# Reshaping a nanobody against a cold shock domain

A phenylalanine sits in one of the target's loops, where four side chains of the starting nanobody gather around it. Two aspartates share that loop, and the site's strands present two tryptophans, a histidine and a glutamate. The target is a cold shock domain-containing protein from an Acidimicrobiales bacterium.

Target sequence: MAGGTGRVEVWHPDEGWGVIVADGAPGPIWAHLSVIEGSSYRPLDVDDLVDVEWEPASQDDFDLRATWVRPTTPRPEERAP

Starting nanobody: QVQLQESGGGLVQAGGSLRLSCAASERTDSILFVGWFRQGPGKEREFAAAIFWRTGATYYADSVKGRFTISRDNDKNTVYLQMNSLKPDDTAVYYCAAAEIRRGGVIRVTRGYSYWGQGTQVTVSS

This is the structural model for those sequences.
Amino acid sequence: MAGGTGRVEVWHPDEGWGVIVADGAPGPIWAHLSVIEGSSYRPLDVDDLVDVEWEPASQDDFDLRATWVRPTTPRPEERAP
Amino acid sequence: QVQLQESGGGLVQAGGSLRLSCAASERTDSILFVGWFRQGPGKEREFAAAIFWRTGATYYADSVKGRFTISRDNDKNTVYLQMNSLKPDDTAVYYCAAAEIRRGGVIRVTRGYSYWGQGTQVTVSS
Repeated sequence: MAGGTGRVEVWHPDEGWGVIVADGAPGPIWAHLSVIEGSSYRPLDVDDLVDVEWEPASQDDFDLRATWVRPTTPRPEERAP
Repeated sequence: QVQLQESGGGLVQAGGSLRLSCAASERTDSILFVGWFRQGPGKEREFAAAIFWRTGATYYADSVKGRFTISRDNDKNTVYLQMNSLKPDDTAVYYCAAAEIRRGGVIRVTRGYSYWGQGTQVTVSS
């Protein structure tokens, strides 16, 4: 139920997950691509700004998972590598 | 394979400082973060601090927050733990550990580390 503005620390496109750091979060937020808003499937990149909501993922206070992510940094499409 | 070697442990009086180093055997982009753990006498190993290898974001256990600072020098493939205002309760073997991006399973700043150093003893006397 918590949420805020975050920044992508790392994104692993081959595995479809990454880590977001947000103000007010007690630890890093682990995000799977399935929680990224939009039918356009805009993958995240390092340093992208996002709106993010998160929840505890376990009893570990540092273990947070994203429940919803909306990219807010405009980013041009890049060619496939 | 990444190999980790801690150094900098020793005996220090309460209120003193030590700086631990964790040198990685090679530069690698596969490391997600490096953490420091500690195990005191008769206690379970516990998380102390972690730093993200790429961006330098840091996280601390409440027991060390404000006294310990984790940092990195990517040119030297080395992570440091600056320990200030040391207390006898900080006495422990300190381990550095690294979490690899491509390793399967659940990885978090507090668990799922793939590589571990041998440990370095820190003893804080009154």

All structures and binding effects here are computed, not measured. Numbering runs sequentially along each chain, without an antibody scheme. Every swap is in the nanobody's binding loops, CDR1 to CDR3, and each mutant is compared with the template, the best design so far.

## Threonine in place of Ile101

Ile101, in CDR3, rests against the target's His12. What does a smaller, polar threonine do here?

Prediction: The swap is predicted to strengthen binding, and this mutant becomes the template. The backbone of Thr101 hydrogen-bonds to His12, perhaps because the loop settles differently. The binder's Val106 also reaches the target's Ala57 and Asp63, while its Phe52 leaves the target's Val19.

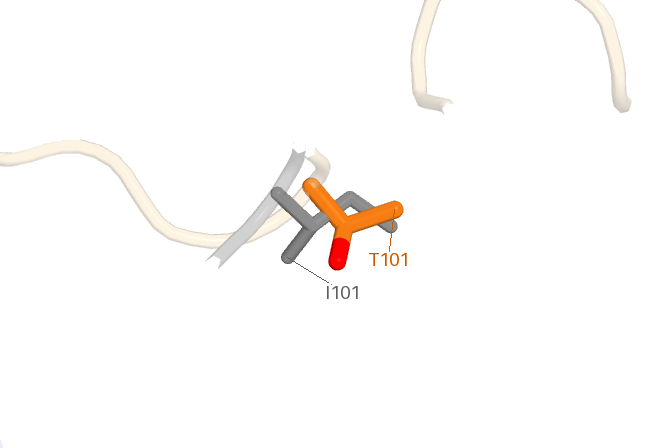
Threonine (orange) in place of Ile101 (gray, overlaid on the new pose), with no target residue (blue elsewhere) near enough to draw. Throughout, dashed lines are the polar contacts of just the one model drawn; the description keeps to bonds found in a majority of the models.

## Asparagine in place of Arg54

Arg54, in CDR2, lies against the target's Glu9 and Val46, and its backbone hydrogen-bonds to Glu9. How does short, neutral asparagine compare?

Prediction: The two are about level by the score, so the template stays. Asn54 loses the packing but keeps the backbone bond, suggesting that arginine's charge is dispensable.

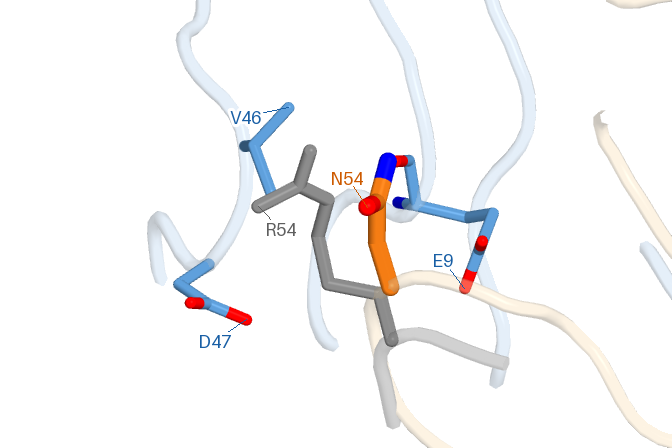
Asparagine in place of Arg54, beside the target's Glu9, Val46 and Asp47.

## Valine in place of Thr101

Thr101 bonds through its backbone to the target's His12. What happens with valine, similar in shape but nonpolar?

Prediction: Valine is predicted to weaken binding. It touches His12 without the hydrogen bond, as isoleucine does, so threonine's hydroxyl may favor a more useful loop conformation.

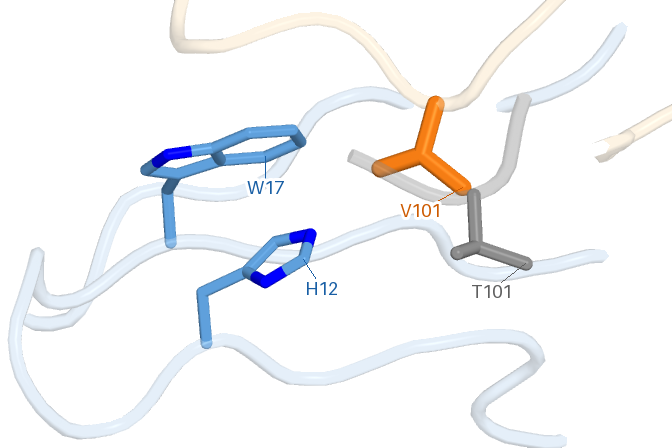
Valine in place of Thr101, near the target's His12 and Trp17.

## Glutamine in place of Arg54

Arg54 meets the target's Glu9 and Val46. How does glutamine, one carbon longer than asparagine, fare?

Prediction: This mutant is far inferior by the score and cannot be placed reliably on the target. Since asparagine is tolerated, the contacts do not explain the drop.

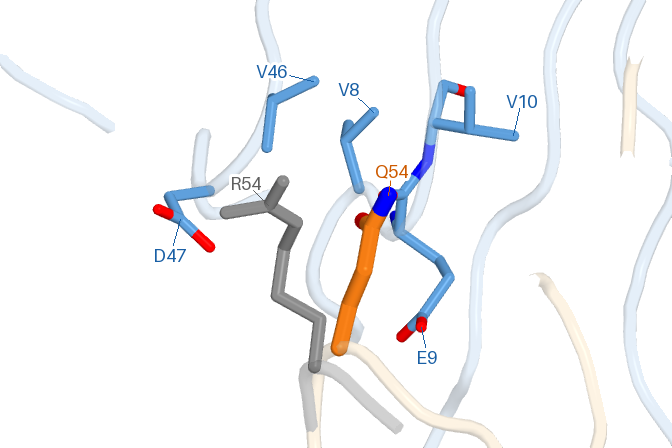
Glutamine in place of Arg54, overlaid on the template's pose near the target's Glu9, Val46 and Asp47.

## Glutamate in place of Phe52

The ring of Phe52, in CDR2, contacts the target's Glu9, Val21 and Pro28. What follows from putting glutamate there?

Prediction: The swap is predicted to weaken binding greatly, and no dependable pose emerges. A carboxylate probably suits neither the nonpolar patch nor the like charge of Glu9.

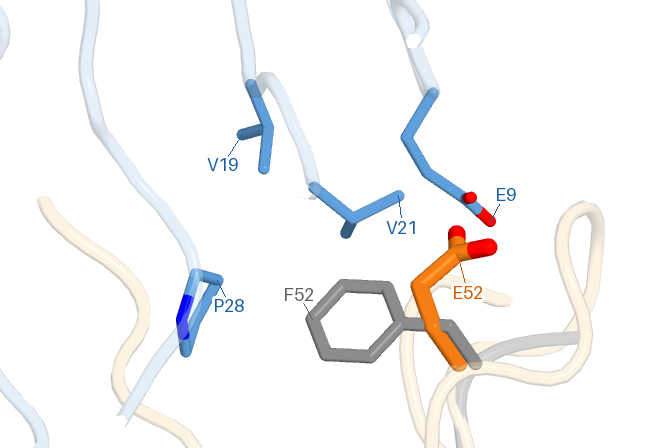
Glutamate in place of Phe52, overlaid on the template's pose with the target's Glu9, Val19, Val21 and Pro28.

## Tyrosine in place of Phe52, asparagine in place of Arg54

Both original residues touch the target's Glu9, with Phe52 also on Val21 and Pro28, and Arg54 on Val46. What do these swaps do together?

Prediction: By the score, the pair is far inferior, and its placement is uncertain. Asparagine alone changes little, which points to tyrosine, whose hydroxyl may be hard to bury.

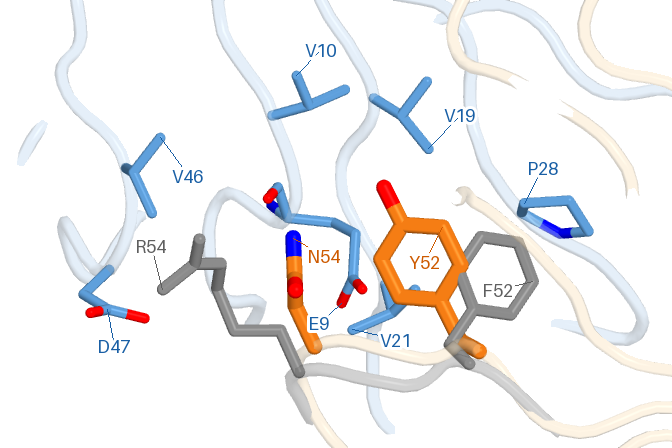
Tyrosine and asparagine in place of Phe52 and Arg54, overlaid on the template's pose near the target's Glu9, Val21, Pro28 and Val46.

## Leucine in place of Tyr59

Tyr59, in CDR2, spans the target's Pro26, Gly27, Pro28 and Phe62. How does leucine serve?

Prediction: It is predicted to weaken binding. Leu59 retains only Gly27, although the binder's Leu32 gains the target's Val19. A flat ring likely covers the prolines and phenylalanine better.

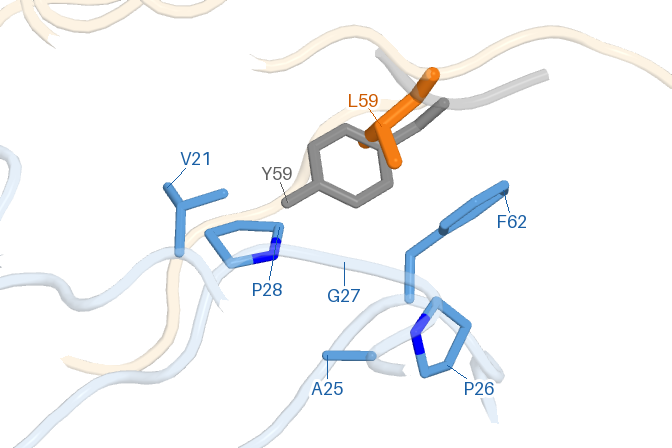
Leucine in place of Tyr59, facing the target's Pro26, Gly27, Pro28 and Phe62.

## Glycine in place of Tyr59, alanine in place of Gly105

Tyr59 covers that same patch, while the backbone of Gly105, in CDR3, hydrogen-bonds to the target's Trp30. What if both change?

Prediction: Together they are predicted to weaken binding sharply, leaving no trustworthy pose. Removing the ring and restricting CDR3 could each contribute.

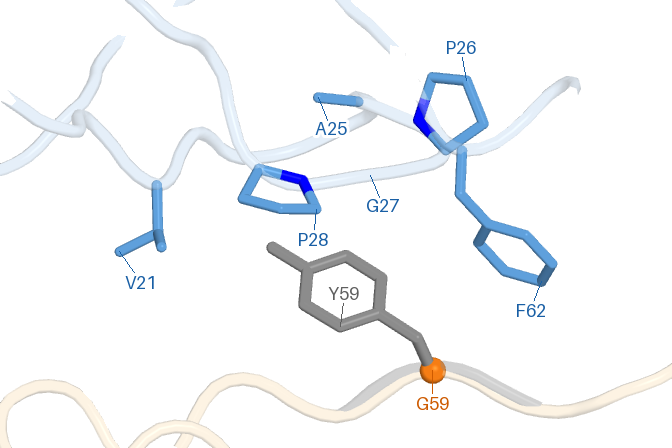
Glycine in place of Tyr59, overlaid on the template's pose by the target's Pro26, Gly27, Pro28 and Phe62.

## Histidine in place of Thr101, phenylalanine in place of Arg103

Thr101 bonds to the target's His12, and Arg103 grazes the target's His12 and Trp17. What do two rings bring to this aromatic area?

Prediction: The mutant is far inferior by the score, with no convincing bound arrangement. The rings may crowd the loop, but neither can be blamed individually.

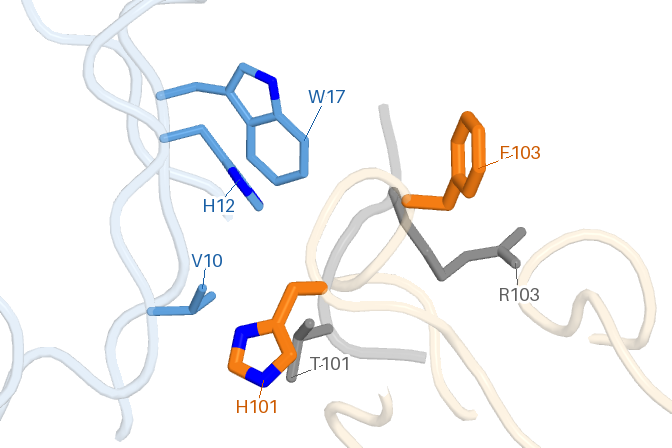
Histidine and phenylalanine in place of Thr101 and Arg103, near the target's Val10, His12 and Trp17.

## Histidine in place of Arg54, glutamine in place of Ala57

Arg54 contacts the target's Glu9 and Val46, and the binder's Ala57 touches the target's Val21. How does this pair of swaps fare?

Prediction: It is inferior by the score. His54 keeps the backbone bond and Val46, trading packing against Glu9 for a hydrogen bond to the target's Asp47. Gln57 still meets Val21. These contacts offer no clear cause.

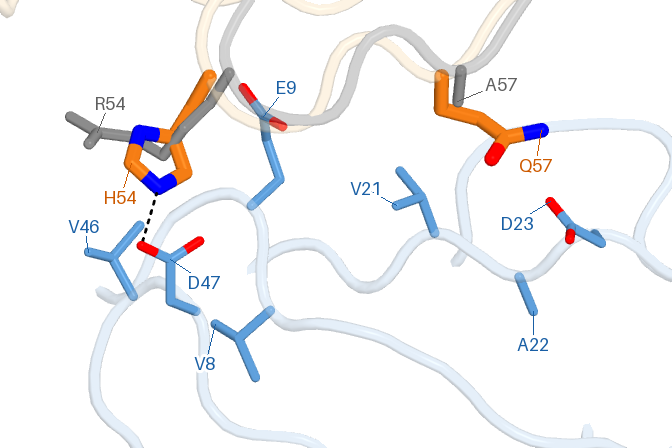
Histidine and glutamine in place of Arg54 and Ala57, with the target's Glu9, Val21, Val46 and Asp47.

## Glutamine in place of Gly104

Gly104, in CDR3, only brushes the target's Trp17. What does adding a side chain do?

Prediction: Glutamine is predicted to weaken binding. It finds no lasting contact, while the binder's Gly105 loses its bond to the target's Trp30 and its Ile107 leaves the target's Pro28. The loop may need glycine's flexibility.

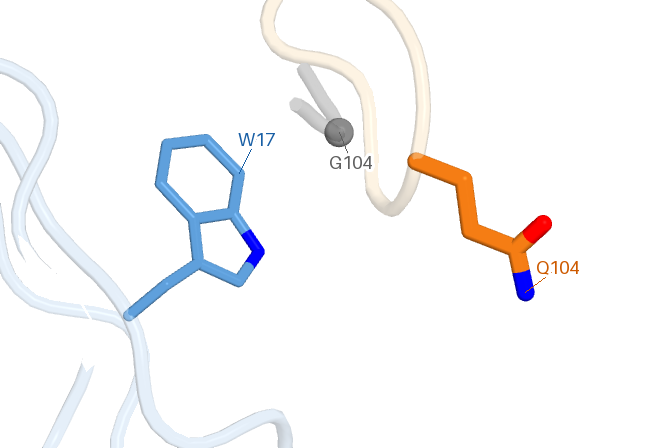
Glutamine in place of Gly104, beside the target's Trp17.

## Valine in place of Leu32

Leu32, in CDR1, leans on the target's Glu9 and Val10. Does one carbon fewer matter?

Prediction: Valine is far inferior by the score and yields no reliable pose. Being shorter and branched nearer the backbone, it may fail to reach the strand.

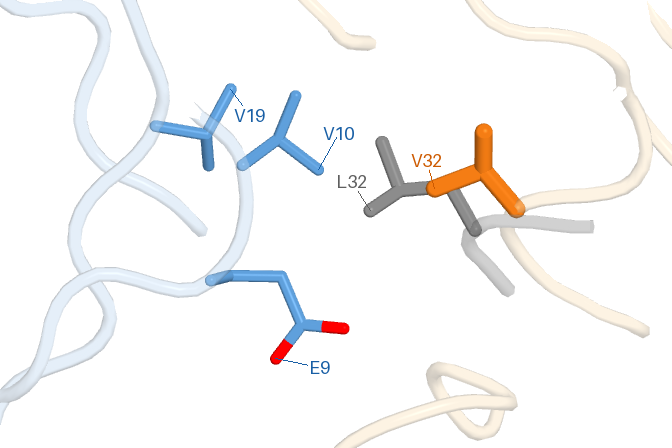
Valine in place of Leu32, near the target's Glu9, Val10 and Val19.

## Tyrosine in place of Arg54, isoleucine in place of Val109

Arg54 sits against the target's Glu9 and Val46, and Val109, in CDR3, against the target's Pro28 and Phe62. What comes of changing both?

Prediction: The pair is predicted to strengthen binding, and both swaps enter the template. Tyr54 holds the Glu9 contacts but loses Val46. Ile109 keeps valine's partners and may fill the space more fully, though this mutant alone cannot assign credit.

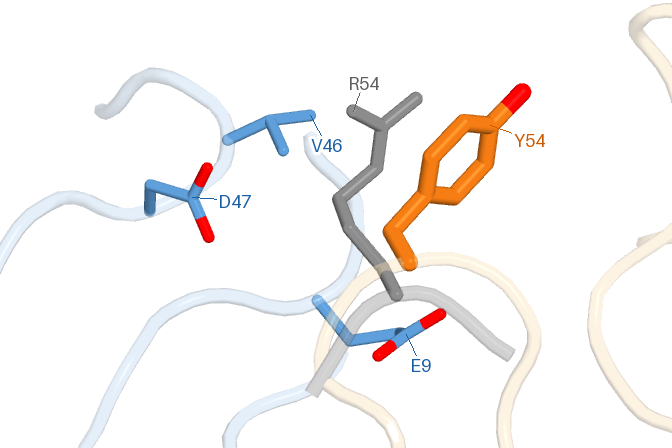
Tyrosine in place of Arg54, with the target's Glu9, Val46 and Asp47.

## Asparagine in place of Tyr54

Tyr54 touches the target's Glu9 and bonds to it through the backbone. How does asparagine fare in this setting?

Prediction: It is superior by the score and is carried forward. Asn54 keeps those contacts, adds a hydrogen bond to Glu9's backbone and reaches the target's Val46, plausibly explaining the gain. Only Ile109 separates this design from the earlier, neutral asparagine mutant, so isoleucine probably helps too.

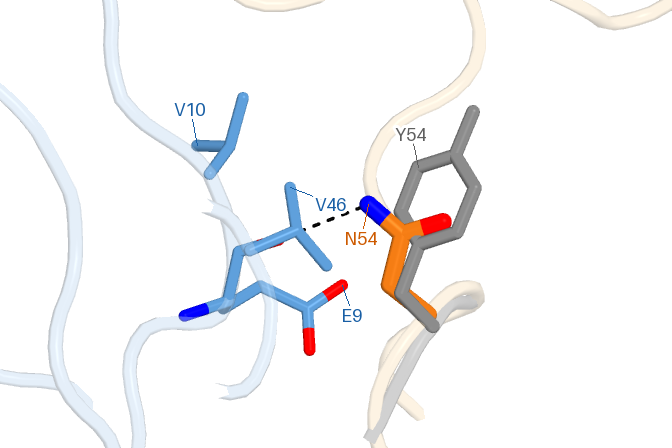
Asparagine in place of Tyr54, beside the target's Glu9, Val10 and Val46.

## Leucine in place of Val106

Val106, in CDR3, rests on the target's Asp63. What does leucine's longer reach change?

Prediction: The swap is predicted to weaken binding. Leu106 shifts to the target's Trp30 and Ala57, and the binder's Gly105 bonds to Trp30. The binder's Asn54 exchanges packing against the target's Glu9 and Val46 for a bond to Asp47, hinting that the bulk displaces the nanobody.

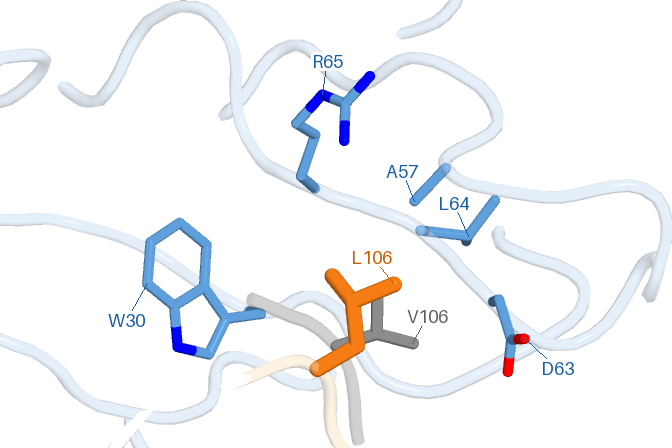
Leucine in place of Val106, among the target's Trp30, Ala57 and Asp63.

## Alanine in place of Gly105

Gly105 now skims the target's Trp30 and Arg65. What is the effect of one methyl group?

Prediction: By the score, alanine is inferior. It makes only glancing contact with the target's Trp17 and Trp30, and the binder's Asn54 loses the target's Val46. Glycine may allow a turn that alanine strains.

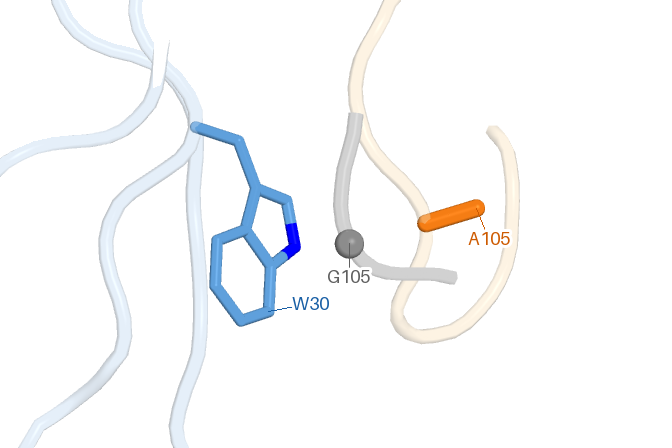
Alanine in place of Gly105, next to the target's Trp30.

## What this target wants

The best design carries threonine in place of Ile101, isoleucine in place of Val109 and asparagine in place of Arg54. It is far superior to the start by the score, with a confidently modelled interface.

Final nanobody: QVQLQESGGGLVQAGGSLRLSCAASERTDSILFVGWFRQGPGKEREFAAAIFWNTGATYYADSVKGRFTISRDNDKNTVYLQMNSLKPDDTAVYYCAAAETRRGGVIRITRGYSYWGQGTQVTVSS

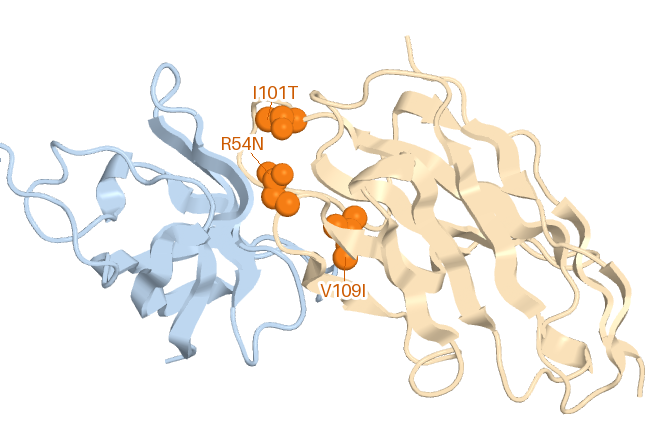
The final complex, with the target pale blue, the binder pale orange and the changed side chains as orange spheres.

The predictions favor nonpolar cover for the target's Pro28 and Phe62, supplied by the binder's Phe47, Phe52, Tyr59, Ile107 and Ile109. Nearby, the binder's Thr110 hydrogen-bonds to the target's Asp60, and its Arg111 forms salt bridges with Asp60 and Asp63, though no swap tests either.

Around the target's Glu9, they favor leucine at binder position 32 and hydrogen bonds from Asn54 and Thr55. In CDR3, they prefer small, polar Thr101, which ends up packed against the target's His12 and Trp17, along with flexible Gly104 and Gly105 and compact Val106.

They disfavor shortening Leu32, an acid or hydroxyl at 52, glutamine at 54, removing the ring at 59, and extra bulk from 104 to 106.